A leucine at the start of a helix, with loops nearby, is the landmark of this site on Spx, a transcriptional regulator from Lactobacillaceae. The binder is a helical miniprotein of 83 residues.

Target sequence: MLHIYTIGSSTSCRRAVKWLKDKKVPFQEHPIDTTDNLSVKTREKLSTSTVKQFLAASENGCDELLAPRSLTMQELSKVMDLTSLGLTEMINVIAKHPKMLRWPIAFDDHRQILQVGFNDDEFGTFIPRKLRKMELNNILSRLNG

Starting binder: IHLDQGFADLRELFKQAVRWLIRQMRGVEGEDILGKMRNFPRDILLQILQVIMEAEKNGSPKEETVRKVEALLGIAEDFFESL

This is the structural model for those sequences.
């Protein structure tokens, strides 16, 4: 199953969801709450368990997940030394401040493939092999004539 | 399995474990891995995360933490050898 984790007010998240729908890729969306407002019931809180799962599926650990130029990273860097945090405290800080991460986060739990951020070339890996063959044949038919 | 103990922090130890497992997985042919194997690397990495987090909480010695991580990777190595 392909899972896509999204935040509100993100063009990249909207593009990713639209791309998956347009390509008819089966997926489940997990909208993440990025506010301090605990009454937003349509969105999930980012749990430390979910952050651990992202880390366990990543190739570069925290470096792959973090958005170093984000406003949240800049604001946190003013009040703490993020480079000195151990793994435990970094996981806790991320769960408390989900805007530290790059979004969306796509995870195929069948293939154990994590993709951070939206890129339509890289998202092609989530198209089922049968659908990818059909799409290629359609493209070749249009080019040939 | 002997991990490099020259790292400055335990986040780097976790990255070594990830890179080791990725190298083992790339040695296995095919796009689809058997169902049990498709979840196995993640389960080992979650246990490694737990070992590291407990070491941080307890202030455990670096060498002890590395030995525990190596033991978990040894379980993964035995699994890959049985394929």
């Amino acid at each position: 199953m392909l899972h896509i984790y999204t935040i509100g007010s993100s063009t990249s998240c909207r593009r990713a969801v639209k791309w998956l729908k347009d390509k008819k890729v089966p997926f489940q969306e997990h909208p993440i709450d990025t506010t301090d407002n605990l009454s937003v019931k349509t969105r999930e809180k980012l749990s430390t368990s979910t952050v651990k799962q992202f880390l366990a599926a990543s190739e570069n650990g925290c470096d792959e997940l973090l958005a170093p130029r984000s406003l949240t990273m800049q604001e946190l860097s003013k009040v703490m030394d993020l480079t000195s945090l151990g793994l435990t405290e970094m996981i806790n800080v991320i769960a408390k401040h989900p805007k530290m991460l790059r979004w969306p986060i796509a995870f195929d739990d069948h293939r154990q493939i994590l993709q951070v951020g939206f890129n339509d070339d890289e998202f092609g890996t989530f198209i089922p092999r049968k659908l990818r063959k059909m799409e290629l044949n359609n493209i070749l038919s249009r080019l040939n004539g | 399995i002997h991990l490099d103990q020259g790292f400055a922090d335990l986040r780097e130890l976790f990255k070594q474990a990830v890179r080791w497992l990725i190298r083992q997985m790339r040695g296995v042919e095919g796009e689809d891995i058997l169902g049990k194997m498709r979840n196995f690397p993640r389960d080992i990495l979650l246990q490694i995360l737990q070992v590291i987090m407990e070491a941080e909480k307890n202030g455990s010695p670096k060498e002890e933490t590395v030995r525990k991580v190596e033991a978990l990777l040894g379980i993964a190595e035995d699994f890959f050898e049985s394929l």

All structures and effects on binding described here come from computational prediction, not from laboratory measurement. Each mutant is compared with the baseline, meaning the best design so far.

## Mutant 1: L49N

Q: If L49N were the only difference from the baseline, would predicted binding remain the same?

A: No, it would decrease. The substitution replaces a hydrophobic leucine in binder helix 2 with a polar amide. Neither design is placed reliably on the target, so no contact explains the loss. L49 stays.

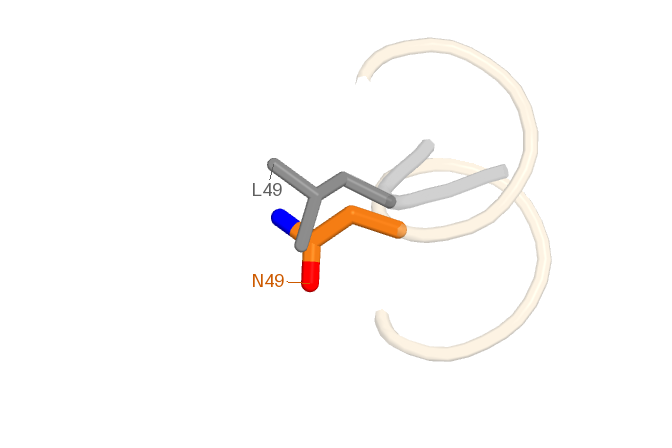
L49N, with the old binder laid onto the new pose: the old side chain is gray, the new one orange, and no target residue (otherwise blue) is close enough to draw. Here and below, any dashes link polar atoms that lie close in one sampled model; the text goes by what most predictions agree on, which may be fewer bonds.

## Mutant 2: E56T

Q: For the E56T mutant, what is the direction of any change in predicted binding?

A: Downward: it deteriorates. A long acidic side chain in binder helix 2 becomes short, neutral and beta-branched. Threonine generally suits helices less well, but without a dependable complex for either design, the cause remains open. E56 stays.

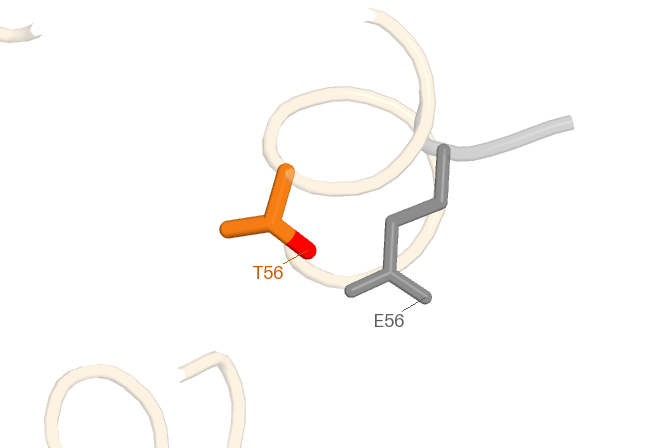
E56T, with the old binder laid onto the new pose and no target residue near enough to show.

## Mutant 3: R26A

Q: Judge the R26A mutant: does predicted binding drop?

A: Yes, it drops. Alanine removes a long, positively charged side chain from a binder loop. The binding arrangement is uncertain before and after, so no lost partner can be identified. The baseline is unchanged.

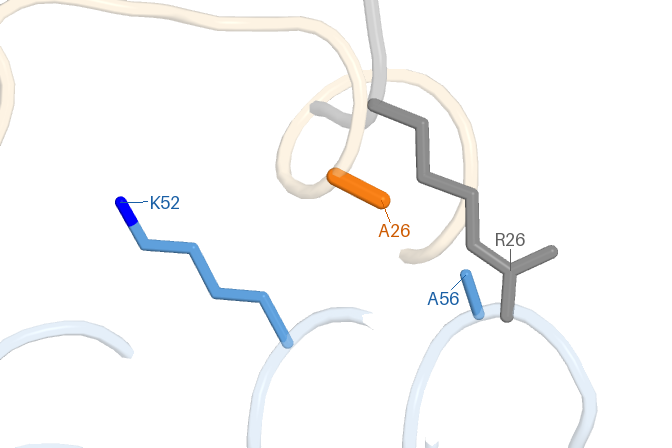
R26A with target K52 and A56, the old binder laid onto the new pose.

## Mutant 4: R26N

Q: If the baseline acquires R26N, which way is binding expected to move?

A: Probably nowhere; it stays about flat, and the binder still has no clear placement. Since neutral asparagine is tolerated in this loop, loss of charge alone is unlikely to explain the alanine result. R26 is retained.

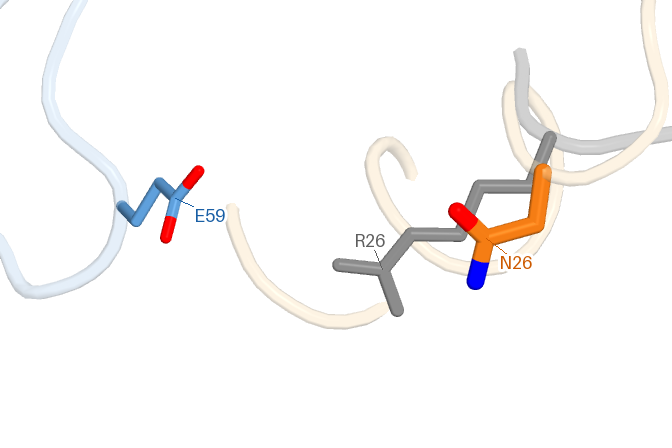
R26N with target E59.

## Mutant 5: I22V

Q: With I22V as the only difference from the baseline, would predicted binding remain the same?

A: No, it would increase greatly. With isoleucine at this helix 1 position, the binder has no reliable placement. With valine, one carbon smaller, a defined complex appears in which V22 rests against target loop residue E59. The smaller side chain may let the helix settle beside the loop, although this contact hardly explains so large a gain. I22V enters the baseline.

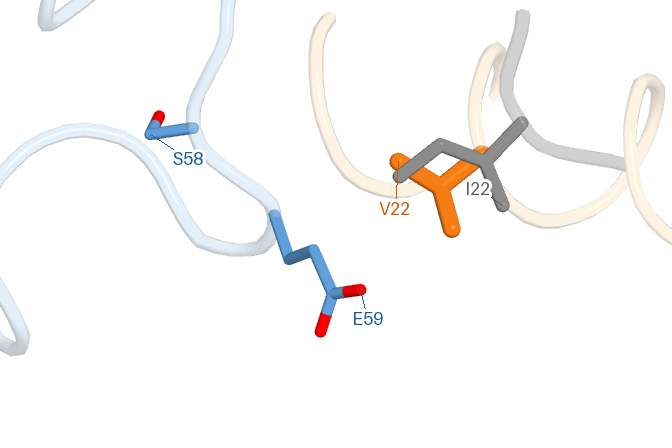
I22V with target S58 and E59.

## Mutant 6: N39F

Q: For N39F, in which direction, if any, does predicted binding change?

A: Downward: it deteriorates sharply. N39 in binder helix 2 hydrogen-bonds to Q112 on a target strand. A phenylalanine ring cannot make that bond, and the mutant loses its defined placement. This spot seems to suit a small polar group better than a bulky nonpolar one. N39 stays.

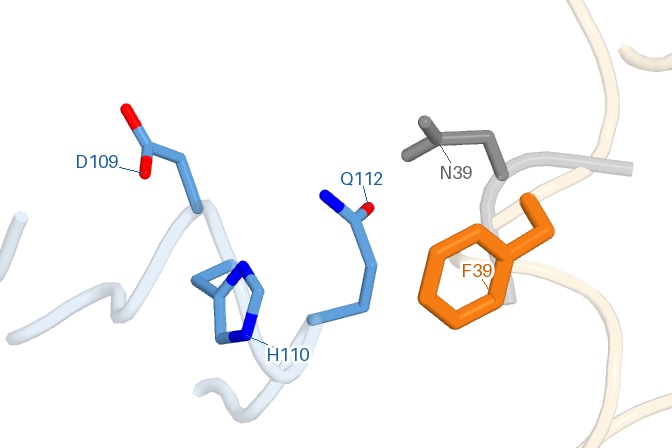
N39F laid onto the earlier design's pose, with target D109, H110 and Q112.

## Mutant 7: L49W

Q: Judge the L49W mutant: does modelled binding drop?

A: Yes, it drops steeply. Binder L49 nestles against target K52, L55 and L87, whose hydrocarbon portions offer a nonpolar surface. With tryptophan, no trustworthy complex emerges. Its double ring is probably too large for the space, while the earlier asparagine may be too polar. The substitution is set aside.

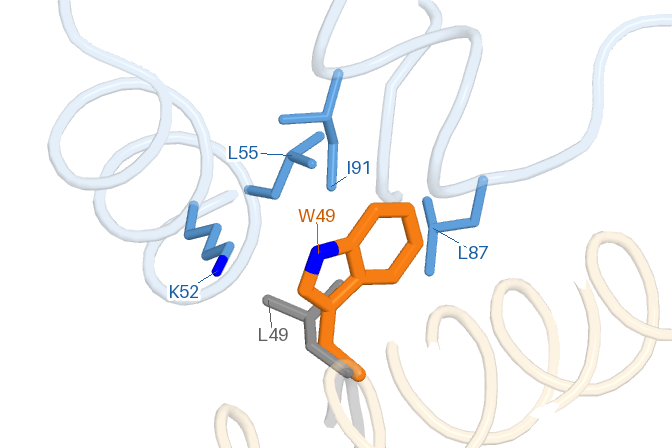
L49W laid onto the earlier design's pose, with target K52, L55, L87 and I91.

## Mutant 8: R42Q

Q: Suppose the baseline acquires R42Q. Which way would predicted binding move?

A: Probably nowhere. R42 in binder helix 2 hydrogen-bonds to target Q53 and Q112 and lies against A56 and F107. Glutamine bonds to and touches only Q112, while binder R38 gains a hydrogen bond to target H110. That gain may offset the losses, or the lost contacts may matter little. R42 is retained.

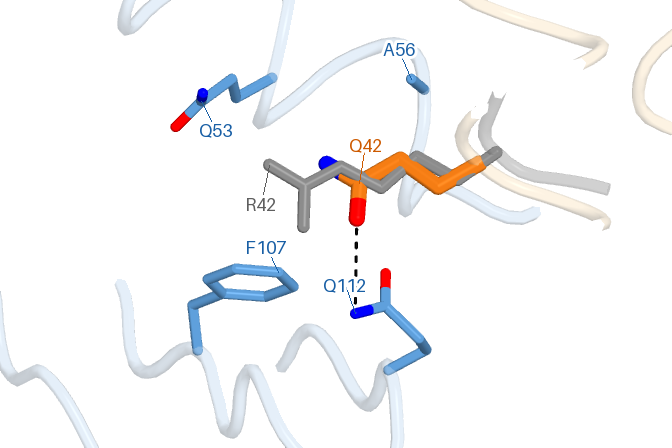
R42Q with target Q53, A56, F107 and Q112.

## Mutant 9: R11L

Q: If R11L were the only change, would predicted binding remain the same?

A: No, it would decrease greatly. R11 in binder helix 1 hydrogen-bonds to the backbone of target L82 and L85 and lies along G86, L87 and M90. Arginine combines a hydrocarbon stem for packing with a tip that donates hydrogen bonds. Leucine lacks both the reach and the tip, which plausibly explains why the mutant has no settled placement. R11 stays.

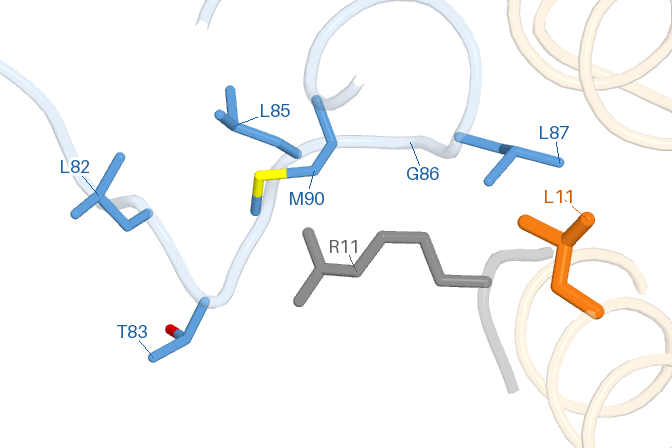
R11L laid onto the earlier design's pose, with target L82, L85, G86, L87 and M90.

## Mutant 10: V18L

Q: For V18L, what is the direction of any change in computed binding?

A: There is no clear change. V18 in binder helix 1 touches target E59, and the longer leucine also reaches S58 and N60. Binder R42 gains a hydrogen bond to the backbone of target A56 and contact with A57 but leaves F107, while binder F14 loses target G61. These shifts appear to balance out. V18 is retained.

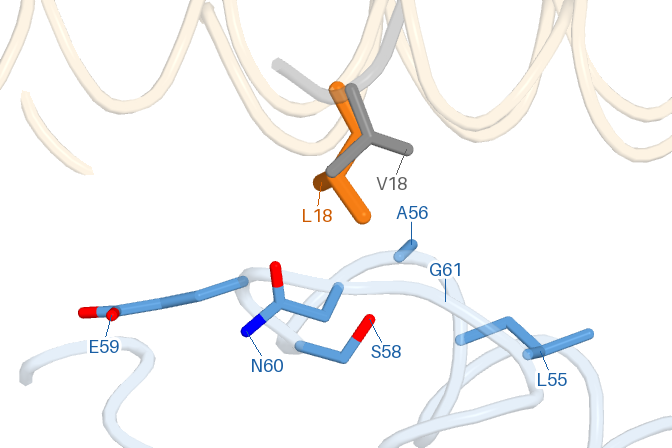
V18L with target S58, E59, N60 and G61.

## Mutant 11: L49I

Q: Judge the L49I mutant: does predicted binding drop?

A: No, it climbs. Binder L49 contacts target K52, L55 and L87, whereas isoleucine keeps only K52 and L87, so added contact is not the explanation. Isoleucine is the same size but branches nearer the backbone, and that shape may fit better. Together with the asparagine and tryptophan results, this suggests a preference for a medium-sized aliphatic side chain. L49I joins I22V in the baseline.

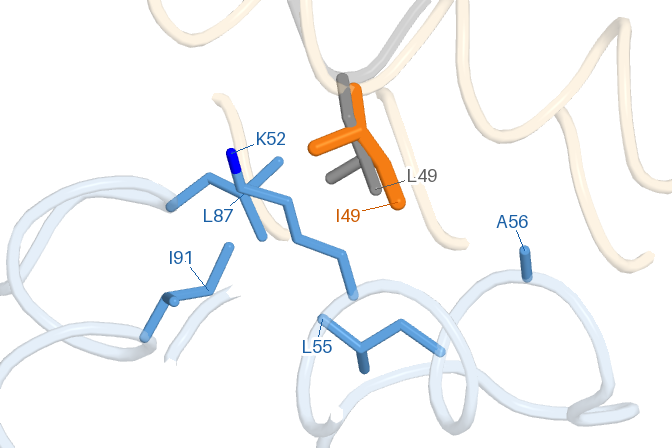
L49I with target K52, L55, A56, L87 and I91.

## Mutant 12: D32Q

Q: If the baseline acquires D32Q, which way is binding expected to move?

A: Downward, most likely, and by a wide margin. D32 in binder helix 2 only grazes target R129, yet the glutamine mutant cannot be placed reliably. Losing a negative charge near an arginine could contribute, but such a faint contact does not account for the size of the effect. D32 stays.

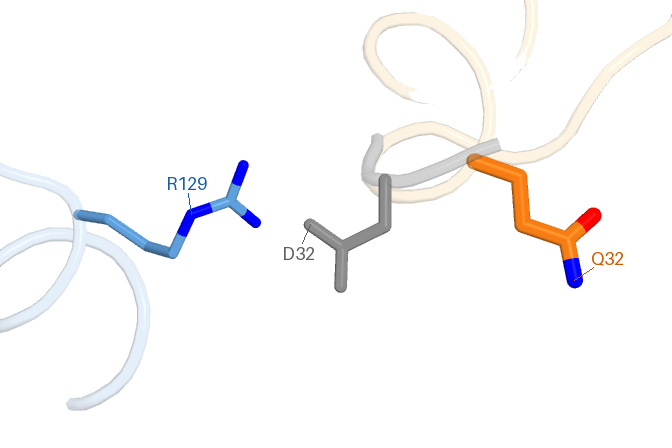
D32Q laid onto the earlier design's pose, with target R129.

## Mutant 13: E56D

Q: With E56D as the sole difference from the baseline, would predicted binding remain the same?

A: No, it would decrease sharply. Binder E56 sits against target G86 and L87 and hydrogen-bonds to the backbone of L87 and T88, as well as the T88 side chain. Backbone NH groups at the start of a helix are natural partners for a carboxylate. Aspartate keeps the charge but is one carbon shorter, and the complex becomes uncertain. Reach probably matters, which also fits the loss with threonine. E56 stays.

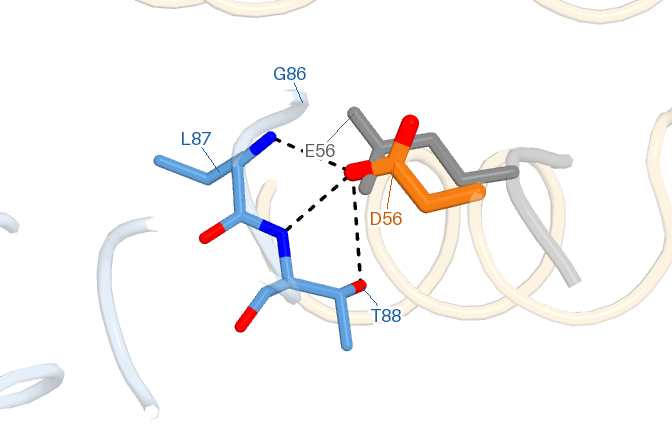
E56D with target G86, L87 and T88.

## Mutant 14: P41K

Q: For P41K, in which direction, if any, does predicted binding change?

A: Upward: it improves greatly. P41 in binder helix 2 makes no consistent target contact, while lysine hydrogen-bonds to the backbone of target A56, A57 and S58. A target helix ends here, leaving carbonyl oxygens that suit a positive amino group.

Elsewhere, binder N39 gains a hydrogen bond to the backbone of target H110, binder R38 comes near the like-charged target R111, and binder R26 loses its salt bridge with target E59. The new bonds presumably outweigh these costs, and removing proline may also help the binder's helix. P41K is carried forward.

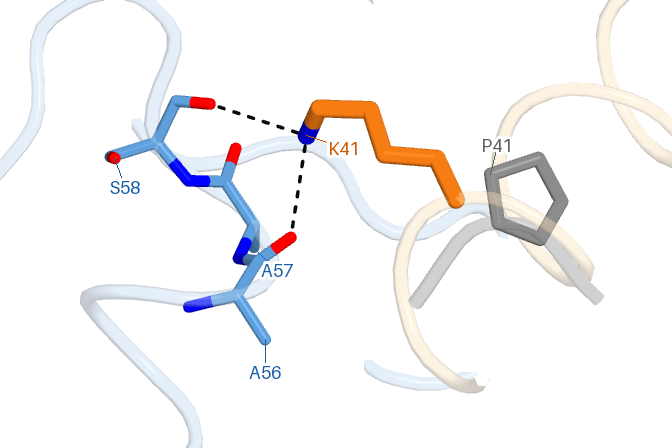
P41K with target A56, A57 and S58.

## Mutant 15: R19Q

Q: Judge the R19Q mutant: does modelled binding drop?

A: No, it holds about steady. Arginine and glutamine at this position in binder helix 1 both hydrogen-bond to target loop residue N60. The partner is a neutral amide, so a positive charge appears unnecessary. R19 is retained.

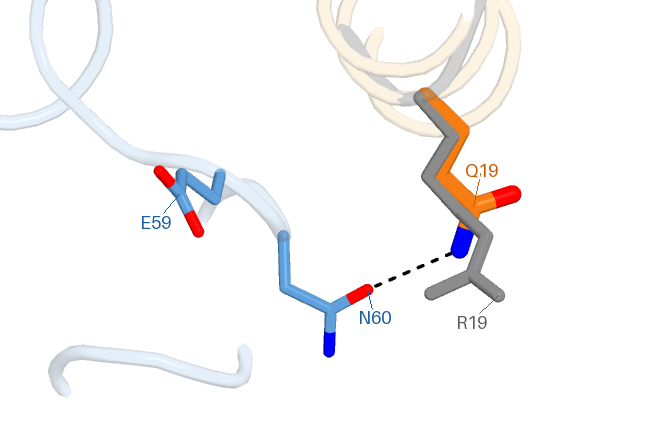
R19Q with target E59 and N60.

## Mutant 16: F14W

Q: Suppose the baseline acquires F14W. Which way would predicted binding move?

A: Probably nowhere; it stays roughly flat. Both rings reach from binder helix 1 to target L55, G61 and L87. Tryptophan adds a hydrogen bond to the G61 backbone, and binder V18 gains contact with that glycine, but binder K15 and R19 lose their contacts with target N60. The trade seems even, and F14 is retained.

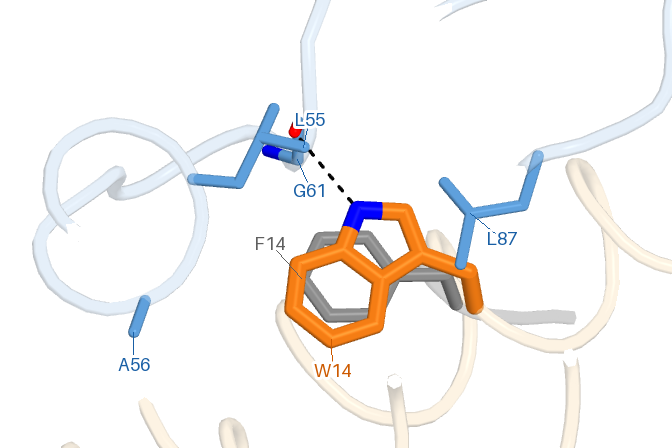
F14W with target L55, A56, G61 and L87.

## The resulting design

The best design overall is I22V+L49I+P41K. It is predicted to bind far better than the start, with a confidently modelled interface.

Final binder: IHLDQGFADLRELFKQAVRWLVRQMRGVEGEDILGKMRNFKRDILLQIIQVIMEAEKNGSPKEETVRKVEALLGIAEDFFESL

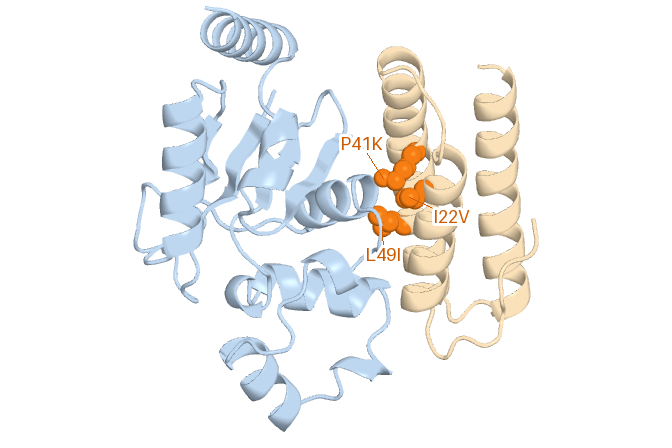
The whole final complex, with the target pale blue, the binder pale orange and the side chains of I22V+L49I+P41K as orange spheres.

## What the target wants

The predictions favor nonpolar packing around target L87 and the helix bearing K52, L55 and A56. Binder F14 and I49 supply it, alongside the untested L45, L46, I52 and M53. Position 14 accepts either aromatic ring tried, and position 49 does best with isoleucine. Beside target E59, binder position 22 favors valine over isoleucine, while position 18 takes valine or leucine.

They also favor long, charged side chains that reach exposed target backbone: binder R11 to target L82 and L85, binder K41 to target A56 through S58, and binder E56 to target L87 and T88. On the binder, N39 and D32 are worth keeping, though the role of D32 is unexplained, and positions 19 and 42 tolerate either arginine or glutamine.

For the best predicted binding, avoid shortening the side chain at 56, putting nonpolar groups in place of the hydrogen-bonding ones at 11 and 39, and making position 49 polar or very bulky.